Biochemist: The target is a bacterial endonuclease. Its sequence: MNWSVYIILCSDDSLYTGITTDVPRRFTQHANRQGAKYFRGRHPKQLLYVEHNHNRSSASRRESMIKKLSRMEKWQLIQSGATQPASDSEKLPQDGEKNDF

The starting nanobody: EVQLVESGGGVVQPGRSLRLSCAASGFSISEYFMHWVRQAPGKGLEWIGNIDLIGNTNYNPSLKSLVTISRDDSTNTLYLQMNSLRAEDTAIYYCAKDGGNGYSGNINRANGYWGKGTLVTVSS

Computed backbone of the complex, before any changes:
């Protein structure tokens, strides 16, 4: 199953990072306040970035890495236009890996 | 195999409208940011706009009132409607599949798959 990592620009200009198997559906859930609690006091304004072709494990690790980036570094990622593979510098585990989070 | 084929270009008179098509195969256009880009003779690439996975469109501010991007998921086809064409709109028009970036202004050939383009000439 294909997992995606995404970044949303929010109404308060914050950057929200998440993972999902269905980006349009998840964005709509956030917009309808049926998604993450983060969106109970703010609205998603724009989908800025998507990385496809992850598995659950690689998407979760990538999400954690992106969340650790500074705001400037997140914008640099968004503006690079490059799709990141499922692994970065360490080549993440193969298909048999099981991670819930 | 990913393929993008632009069509609908040609010679048109100033003030007229033209709709370009981009037929995609090897992937679903609803799953990626899809872009239109043009290159006028002797100039660099100019980003026109995109359509995101949700169907929302973003445009180059200088072109926003003149163009509309849409797609038909059932035929896997991207469209560019151009209105009130001027001689300066003469260019090769390309559609592009973004590797993952939906934000404007950072499109180049290294970041995704591009078609061969379709030439639009605006001339009386």
């Amino acid at each position: 199953m294909n997992w995606s990592v995404y970044i949303i620009l929010c109404s308060d200009d914050s950057l929200y990072t998440g993972i999902t198997t269905d980006v349009p559906r998840r964005f709509t859930q956030h917009a309808n306040r049926q998604g993450a609690k983060y969106f109970r006091g703010r609205h998603p304004k724009q989908l800025l970035y998507v990385e496809h072709n992850h598995n659950r494990s690689s998407a979760s690790r990538r999400e954690s890495m992106i969340k650790k980036l500074s705001r400037m570094e997140k914008w640099q990622l968004i503006q690079s236009g490059a799709t990141q593979p499922a692994s970065d510098s360490e080549k993440l585990p193969q298909d048999g890996e099981k991670n819930d989070f | 195999e990913v393929q993008l084929v632009e069509s609908g270009g040609g010679v048109v008179q100033p003030g007229r409208s033209l709709r370009l098509s981009c037929a995609a195969s090897g992937f679903s256009i609803s799953e990626y940011f899809m872009h239109w880009v043009r290159q006028a003779p002797g100039k660099g690439l100019e980003w026109i706009g995109n359509i995101d996975l949700i169907g929302n469109t973003n445009y180059n501010p200088s072109l926003k009132s003149l163009v509309t991007i849409s797609r038909d998921d059932s035929t896997n086809t991207l469209y560019l409607q151009m209105n009130s064409l001027r001689a300066e709109d003469t260019a090769i028009y390309y559609c592009a599949k973004d590797g993952g970036n939906g934000y404007s202004g950072n499109i180049n050939r290294a970041n995704g798959y591009w078609g061969k383009g379709t030439l639009v000439t605006v001339s009386s």

Where is the site?

Structural biologist: Along a strand of the target and the helices beside it. Structures and outcomes here all come from computation, not experiment. Numbering is sequential along each chain.

Biochemist: The first step changes the binder's CDR3 with Tyr103Asp and Asn106Ser. Tyr103 rests against target Leu48, and Asn106 hydrogen-bonds to the backbone of target Gln79. Is the variant worth pursuing?

Structural biologist: No, it is predicted to bind far worse, with no reliable placement on the target. Shortening either side chain could be responsible.

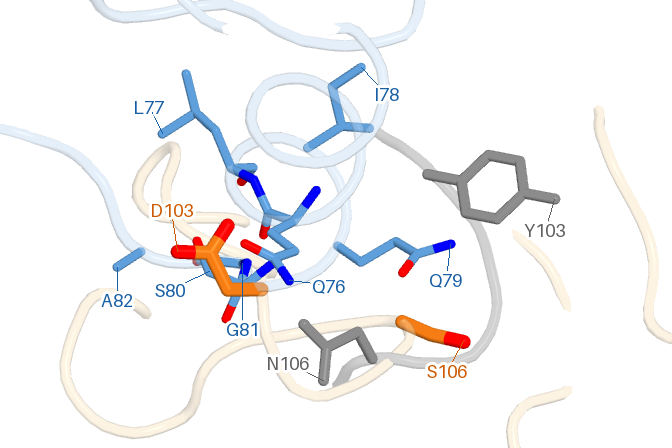
Tyr103Asp and Asn106Ser near target Gln79 and Ser80, with old side chains gray, new ones orange and target residues blue. In every panel, a dashed line is a polar contact in that particular model; some don't hold up in repeat predictions, and the text doesn't count them.

Biochemist: Binder Glu31 makes a backbone hydrogen bond to target His52, and Asp98 grazes target Gly81. Should I prioritize Glu31Arg with Asp98Ser?

Structural biologist: Yes, predicted binding rises, and this becomes the running best. In a shifted pose, Arg31 keeps the bond and also lies against His52, while Ser98 still only grazes Gly81. The added packing may help, but neither change is isolated.

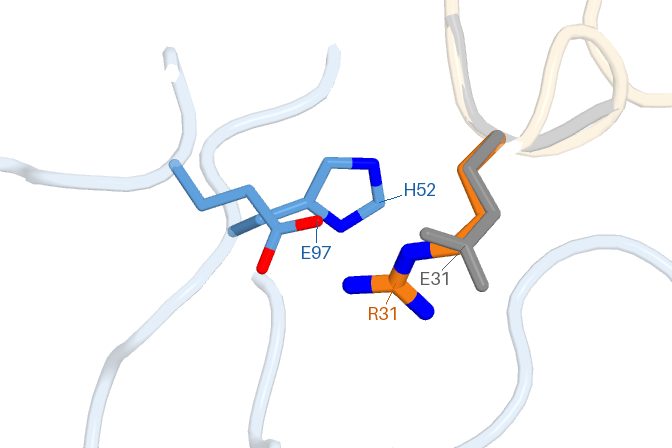
Glu31Arg with target His52 and Glu97.

Biochemist: Tyr32 touches target His52; Leu53 meets target Val23, Leu47 and Val50; Asn101 pairs backbones with target Val50 and Gly81. Would Tyr32His, Leu53Thr and Asn101Ser alter binding?

Structural biologist: Yes, it is expected to be far weaker, and no dependable pose emerges. Taking leucine out of a hydrophobic cluster is one plausible cost.

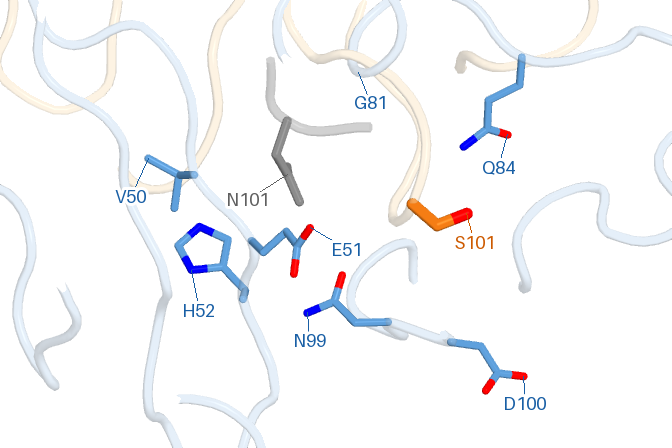
Asn101Ser with target Val50, Glu51 and Gly81.

Biochemist: Ile54, in CDR2, sits against target Phe27 and Leu47. Is Ile54Arg worth pursuing?

Structural biologist: No, modelled binding is far worse, and the pose is uncertain. A long, charged side chain probably suits this greasy patch poorly.

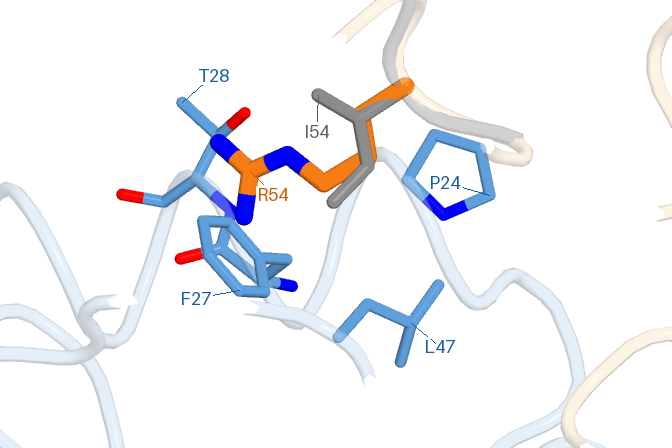
Ile54Arg with target Pro24, Phe27 and Leu47.

Biochemist: Ile107, in CDR3, brushes target Ala82. Should I prioritize Ile107Trp?

Structural biologist: No particular reason; predicted binding is about the same, so Ile107 stays. The pose shifts, Trp107 skims target Phe101, and Tyr103 loses its backbone bond to target Leu48. Position 107 seems peripheral.

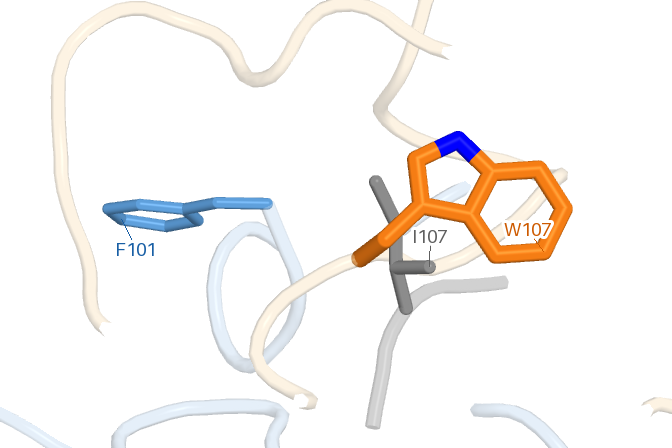
Ile107Trp with target Phe101.

Biochemist: Phe33 contacts target Leu47, Gly102 skims several target residues including Tyr49 and Ile78, and Asn111 grazes target Thr83. Would Phe33Arg, Gly102Ile and Asn111Thr make a difference?

Structural biologist: Yes, computed binding is far weaker, without a credible pose. Charge against Leu47 or bulk in place of glycine could each be costly.

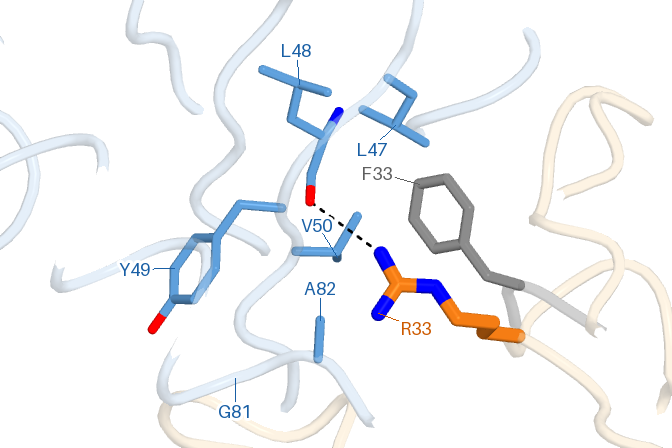
Phe33Arg with target Leu47, Tyr49 and Val50.

Biochemist: Ser104, in CDR3, lies against target Ala82. Is Ser104Tyr worth pursuing?

Structural biologist: No, it is predicted to bind worse. Tyr104 reaches target Trp75, Ile78 and Gln79 as the pose shifts, and those contacts don't explain the loss.

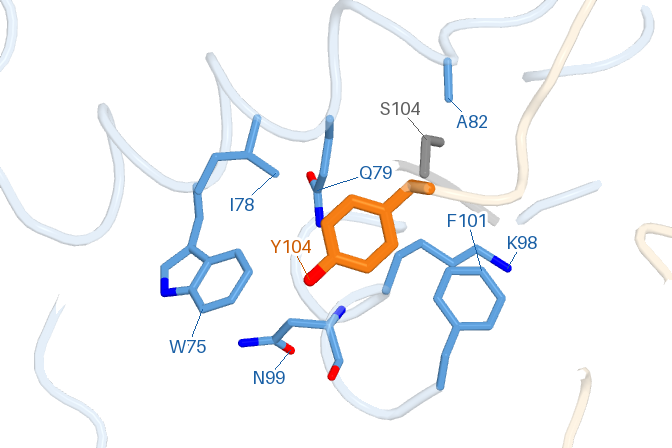
Ser104Tyr with target Trp75, Ile78 and Gln79.

Biochemist: Should I prioritize Ser104Tyr combined with Arg31Asp and Tyr113Thr? Ser104 meets target Ala82, Arg31 holds target His52, and Tyr113 has no lasting contact.

Structural biologist: No, expected binding falls steeply, and the binder cannot be placed reliably. Ser104Tyr is unfavorable alone, and losing the arginine may compound that.

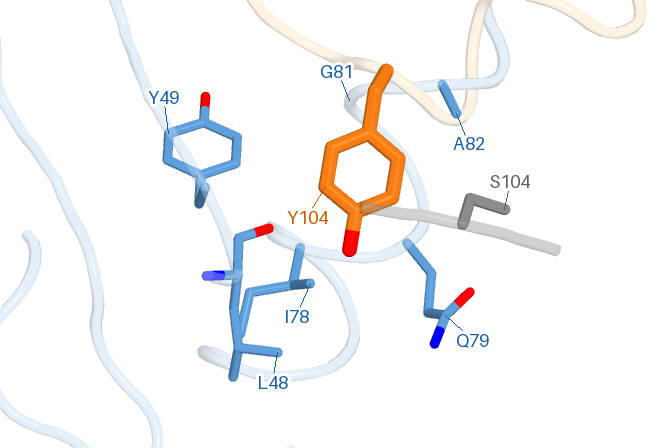
Ser104Tyr with target Ile78, Gln79 and Ala82.

Biochemist: Ile54 touches target Phe27 and Leu47, while Gly99 and Gly105 have no consistent target partner. Would Ile54Val, Gly99Lys and Gly105Arg alter binding?

Structural biologist: Yes, it is predicted to strengthen, so all three join the running best. Val54 keeps only Phe27, Lys99 and Arg105 find no steady partner, and the shifted pose costs Asn58 its hydrogen bond to target Gln46. The contacts leave this gain unexplained.

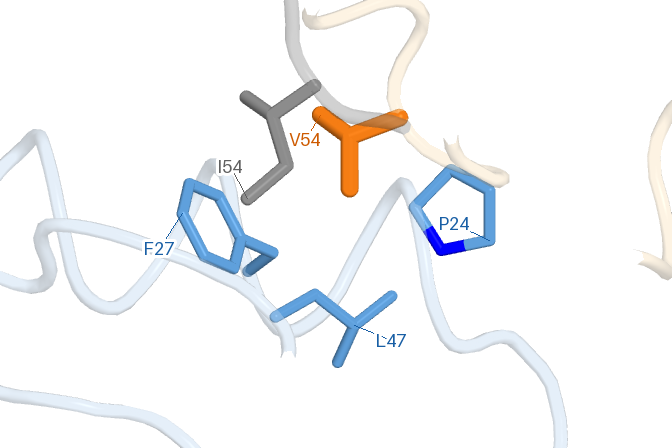
Ile54Val with target Pro24, Phe27 and Leu47.

Biochemist: Tyr103 leans on target Leu48 and pairs with its backbone. Is Tyr103Asn worth pursuing?

Structural biologist: Yes, modelled binding is far better, making this the running best. Asn103 keeps both interactions and adds a hydrogen bond to the backbone of target Leu47. A short amide probably fits this strand edge better than a bulky ring.

As the pose adjusts, Phe33 regains target Tyr49 and Val50, and Asn58 regains target Gln46, though contacts with target Gly81 and Thr83 go.

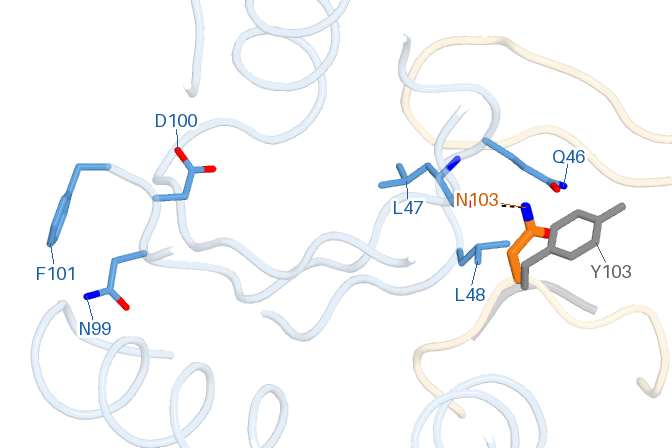
Tyr103Asn with target Gln46, Leu47 and Leu48.

Biochemist: Arg31 now bonds to target His52, Asn101 to target Tyr49, Val50 and Glu51, and Asn103 to target Leu47 and Leu48. Should I prioritize Arg31Glu, Asn101Gly and Asn103Tyr?

Structural biologist: No, predicted binding drops sharply. Glu31 and Gly101 keep only their backbone bonds, and Tyr103 lacks the bond to Leu47. Undoing the previous step probably contributes.

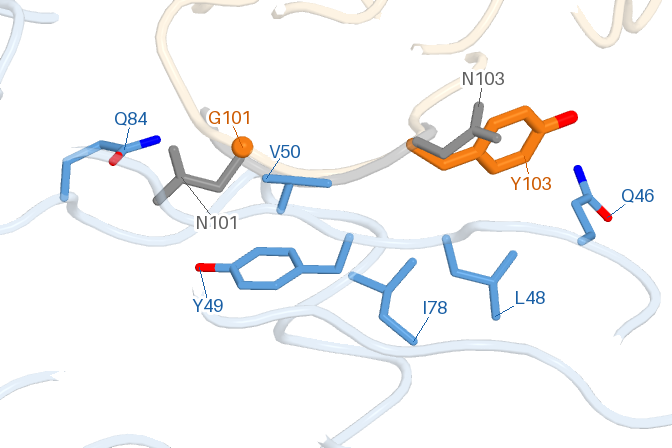
Asn103Tyr and Asn101Gly with target Leu48, Tyr49 and Val50.

Biochemist: Asn58 bonds to target Gln46, and Asn103 to the target backbone just beyond. Would Asn58Ser with Asn103Glu bind any differently?

Structural biologist: Yes, more weakly in the prediction. Ser58 still reaches Gln46, but Glu103 moves to target Val50 and His52, and Arg31 loses His52. The longer, charged side chain may favor a different alignment along the strand.

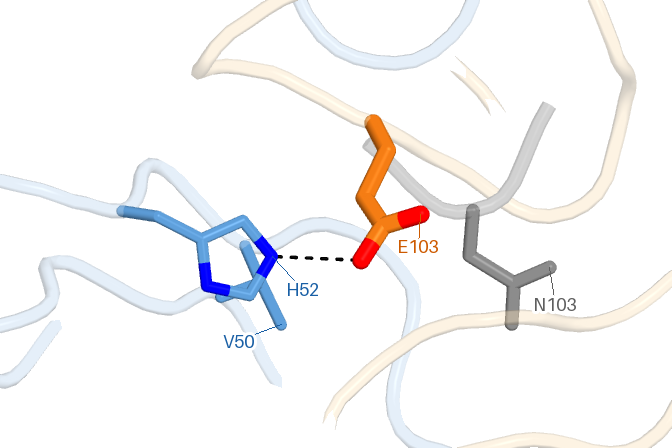
Asn103Glu with target Val50 and His52.

Biochemist: Is Asn101Gly alone worth pursuing? The asparagine contacts target Tyr49, Val50 and Glu51.

Structural biologist: Not for binding, which is computed to be about unchanged, so Asn101 stays. Glycine keeps the backbone bond to Val50, and Asn111 picks up target Gly81. The backbone seems to matter more here than the side chain.

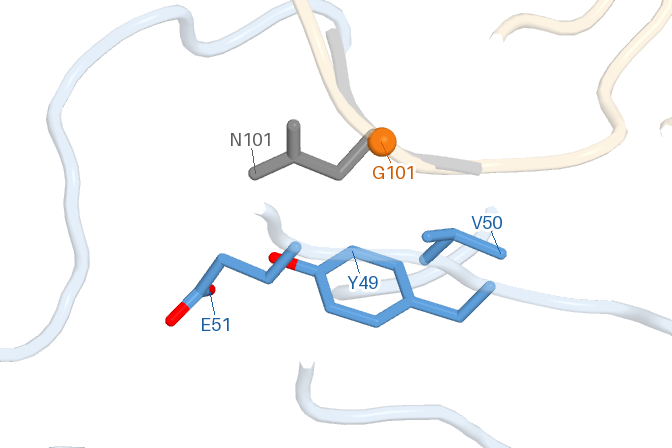
Asn101Gly with target Tyr49, Val50 and Glu51.

Biochemist: Tyr32 touches target His52; Phe33 covers target Leu47, Tyr49 and Val50; Val54 meets target Pro24 and Phe27. Should I prioritize Tyr32Arg, Phe33Thr and Val54Pro?

Structural biologist: No, expected binding falls greatly, with no trustworthy pose. Two aromatic rings disappear and proline may distort CDR2, but their effects can't be separated.

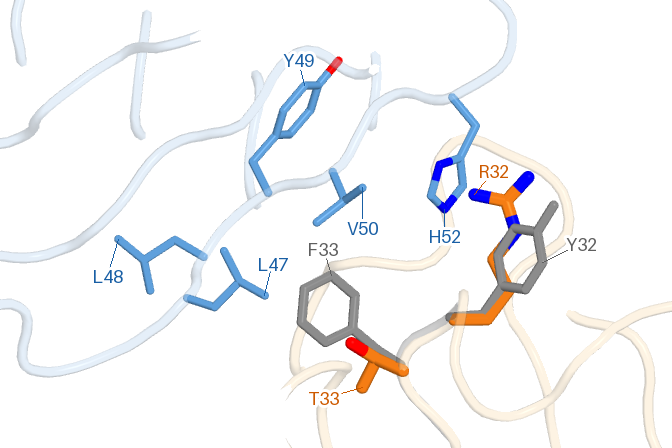
Phe33Thr and Tyr32Arg with target Leu47, Val50 and His52.

Biochemist: Would Val54Ile, Asn56Ser and Ser98Gly alter binding? Val54 sits on target Pro24 and Phe27, Asn56 brushes that Phe27, and Ser98 makes no stable contact.

Structural biologist: Yes, it is modelled as far weaker. Ile54 keeps both partners, but the pose shifts, Phe33 loses target Val50, and Asn101 loses its bonds to target Tyr49 and Glu51. Ser56 and Gly98 have no steady contact, so any effect of theirs may come through loop shape.

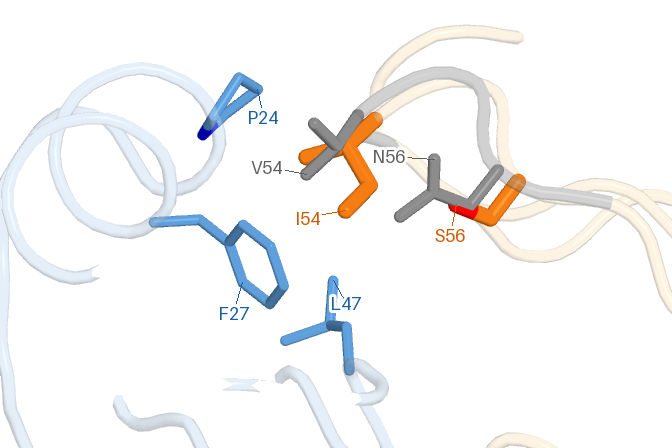
Val54Ile and Asn56Ser with target Pro24 and Phe27.

Biochemist: Phe33 and Asn103 hold the target strand from Leu47 to Val50, and Val54 touches target Pro24 and Phe27. Are Phe33Lys, Val54Ile and Asn103Val worth pursuing together?

Structural biologist: No, predicted binding is far worse, in a different pose. Ile54 keeps its partners, Lys33 has no lasting contact, and Val103 moves to target Tyr49 and Val50 without hydrogen bonds. Losing both ring and amide probably loosens the hold on the strand.

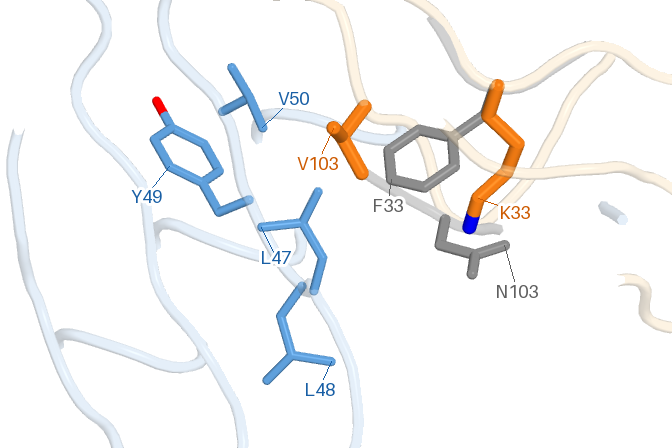
Asn103Val and Phe33Lys with target Leu47 through Val50.

Biochemist: Phe33 and Leu53 share target Leu47 and Val50. Should I prioritize Phe33Tyr with Leu53Phe?

Structural biologist: No, computed binding falls steeply, and no convincing pose appears. Two larger side chains may crowd the same patch.

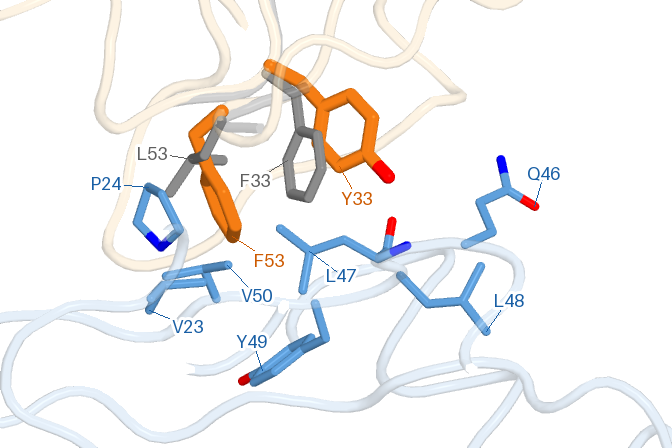
Leu53Phe and Phe33Tyr with target Val23, Leu47 and Val50.

Biochemist: The binder's Asp52, in CDR2, only grazes target Leu47. Would Asp52Thr make a difference?

Structural biologist: Yes, binding is predicted to be far weaker, with a different pose. Thr52 still grazes Leu47, so that contact offers no explanation. Aspartate may support the loop's shape.

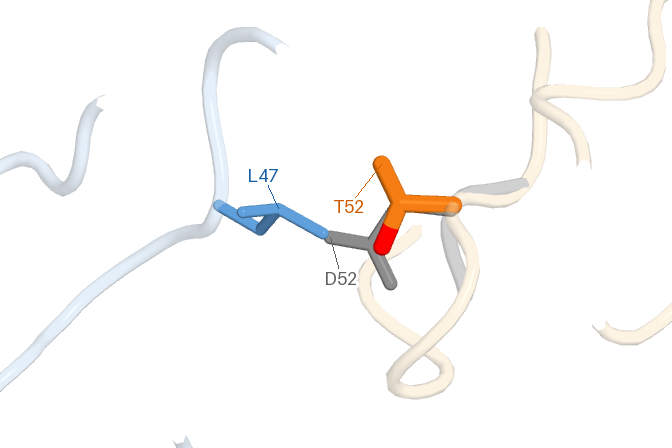
Asp52Thr with target Leu47.

Biochemist: Is Phe33Tyr worth pursuing alone? That CDR1 ring lies across target Leu47, Tyr49 and Val50.

Structural biologist: No, it is expected to bind far worse. Tyr33 trades its packing for a hydrogen bond to the Leu47 backbone, while Asn103 loses its own bond there and Asn101 loses its bond to target Glu51. The hydroxyl seems to disrupt a close hydrophobic fit.

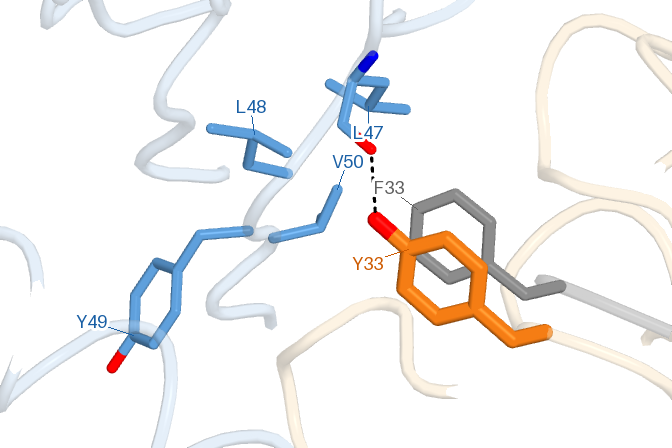
Phe33Tyr with target Leu47, Tyr49 and Val50.

Biochemist: Which design is best overall?

Structural biologist: The one carrying Glu31Arg, Ile54Val, Asp98Ser, Gly99Lys, Tyr103Asn and Gly105Arg, predicted to bind far better than the start, with a confidently modelled interface. Its sequence: EVQLVESGGGVVQPGRSLRLSCAASGFSISRYFMHWVRQAPGKGLEWIGNIDLVGNTNYNPSLKSLVTISRDDSTNTLYLQMNSLRAEDTAIYYCAKSKGNGNSRNINRANGYWGKGTLVTVSS

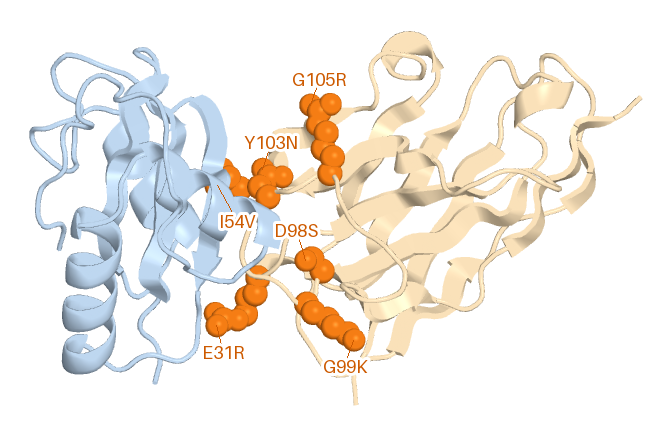
The final complex, with the target pale blue, the binder pale orange and side chains that differ from the start as orange spheres.

Biochemist: What does this target want from a binder?

Structural biologist: The predictions favor a CDR3 whose backbone pairs with target Leu48 and Val50. Asparagine at binder position 103 gives the clearest gain, whereas the side chain at 101 looks dispensable.

Beside that, they favor nonpolar side chains at binder Phe33, Leu53 and Val54, covering target Leu47, Val50 and the helix bearing Phe27. At the edges, binder Arg31 and Tyr32 meet target His52, and binder Asn58 bonds to target Gln46.

They disfavor a hydroxyl on the binder's ring at 33, arginine at 54, tyrosine at 104 and threonine in place of Asp52, even though that aspartate hardly contacts the target.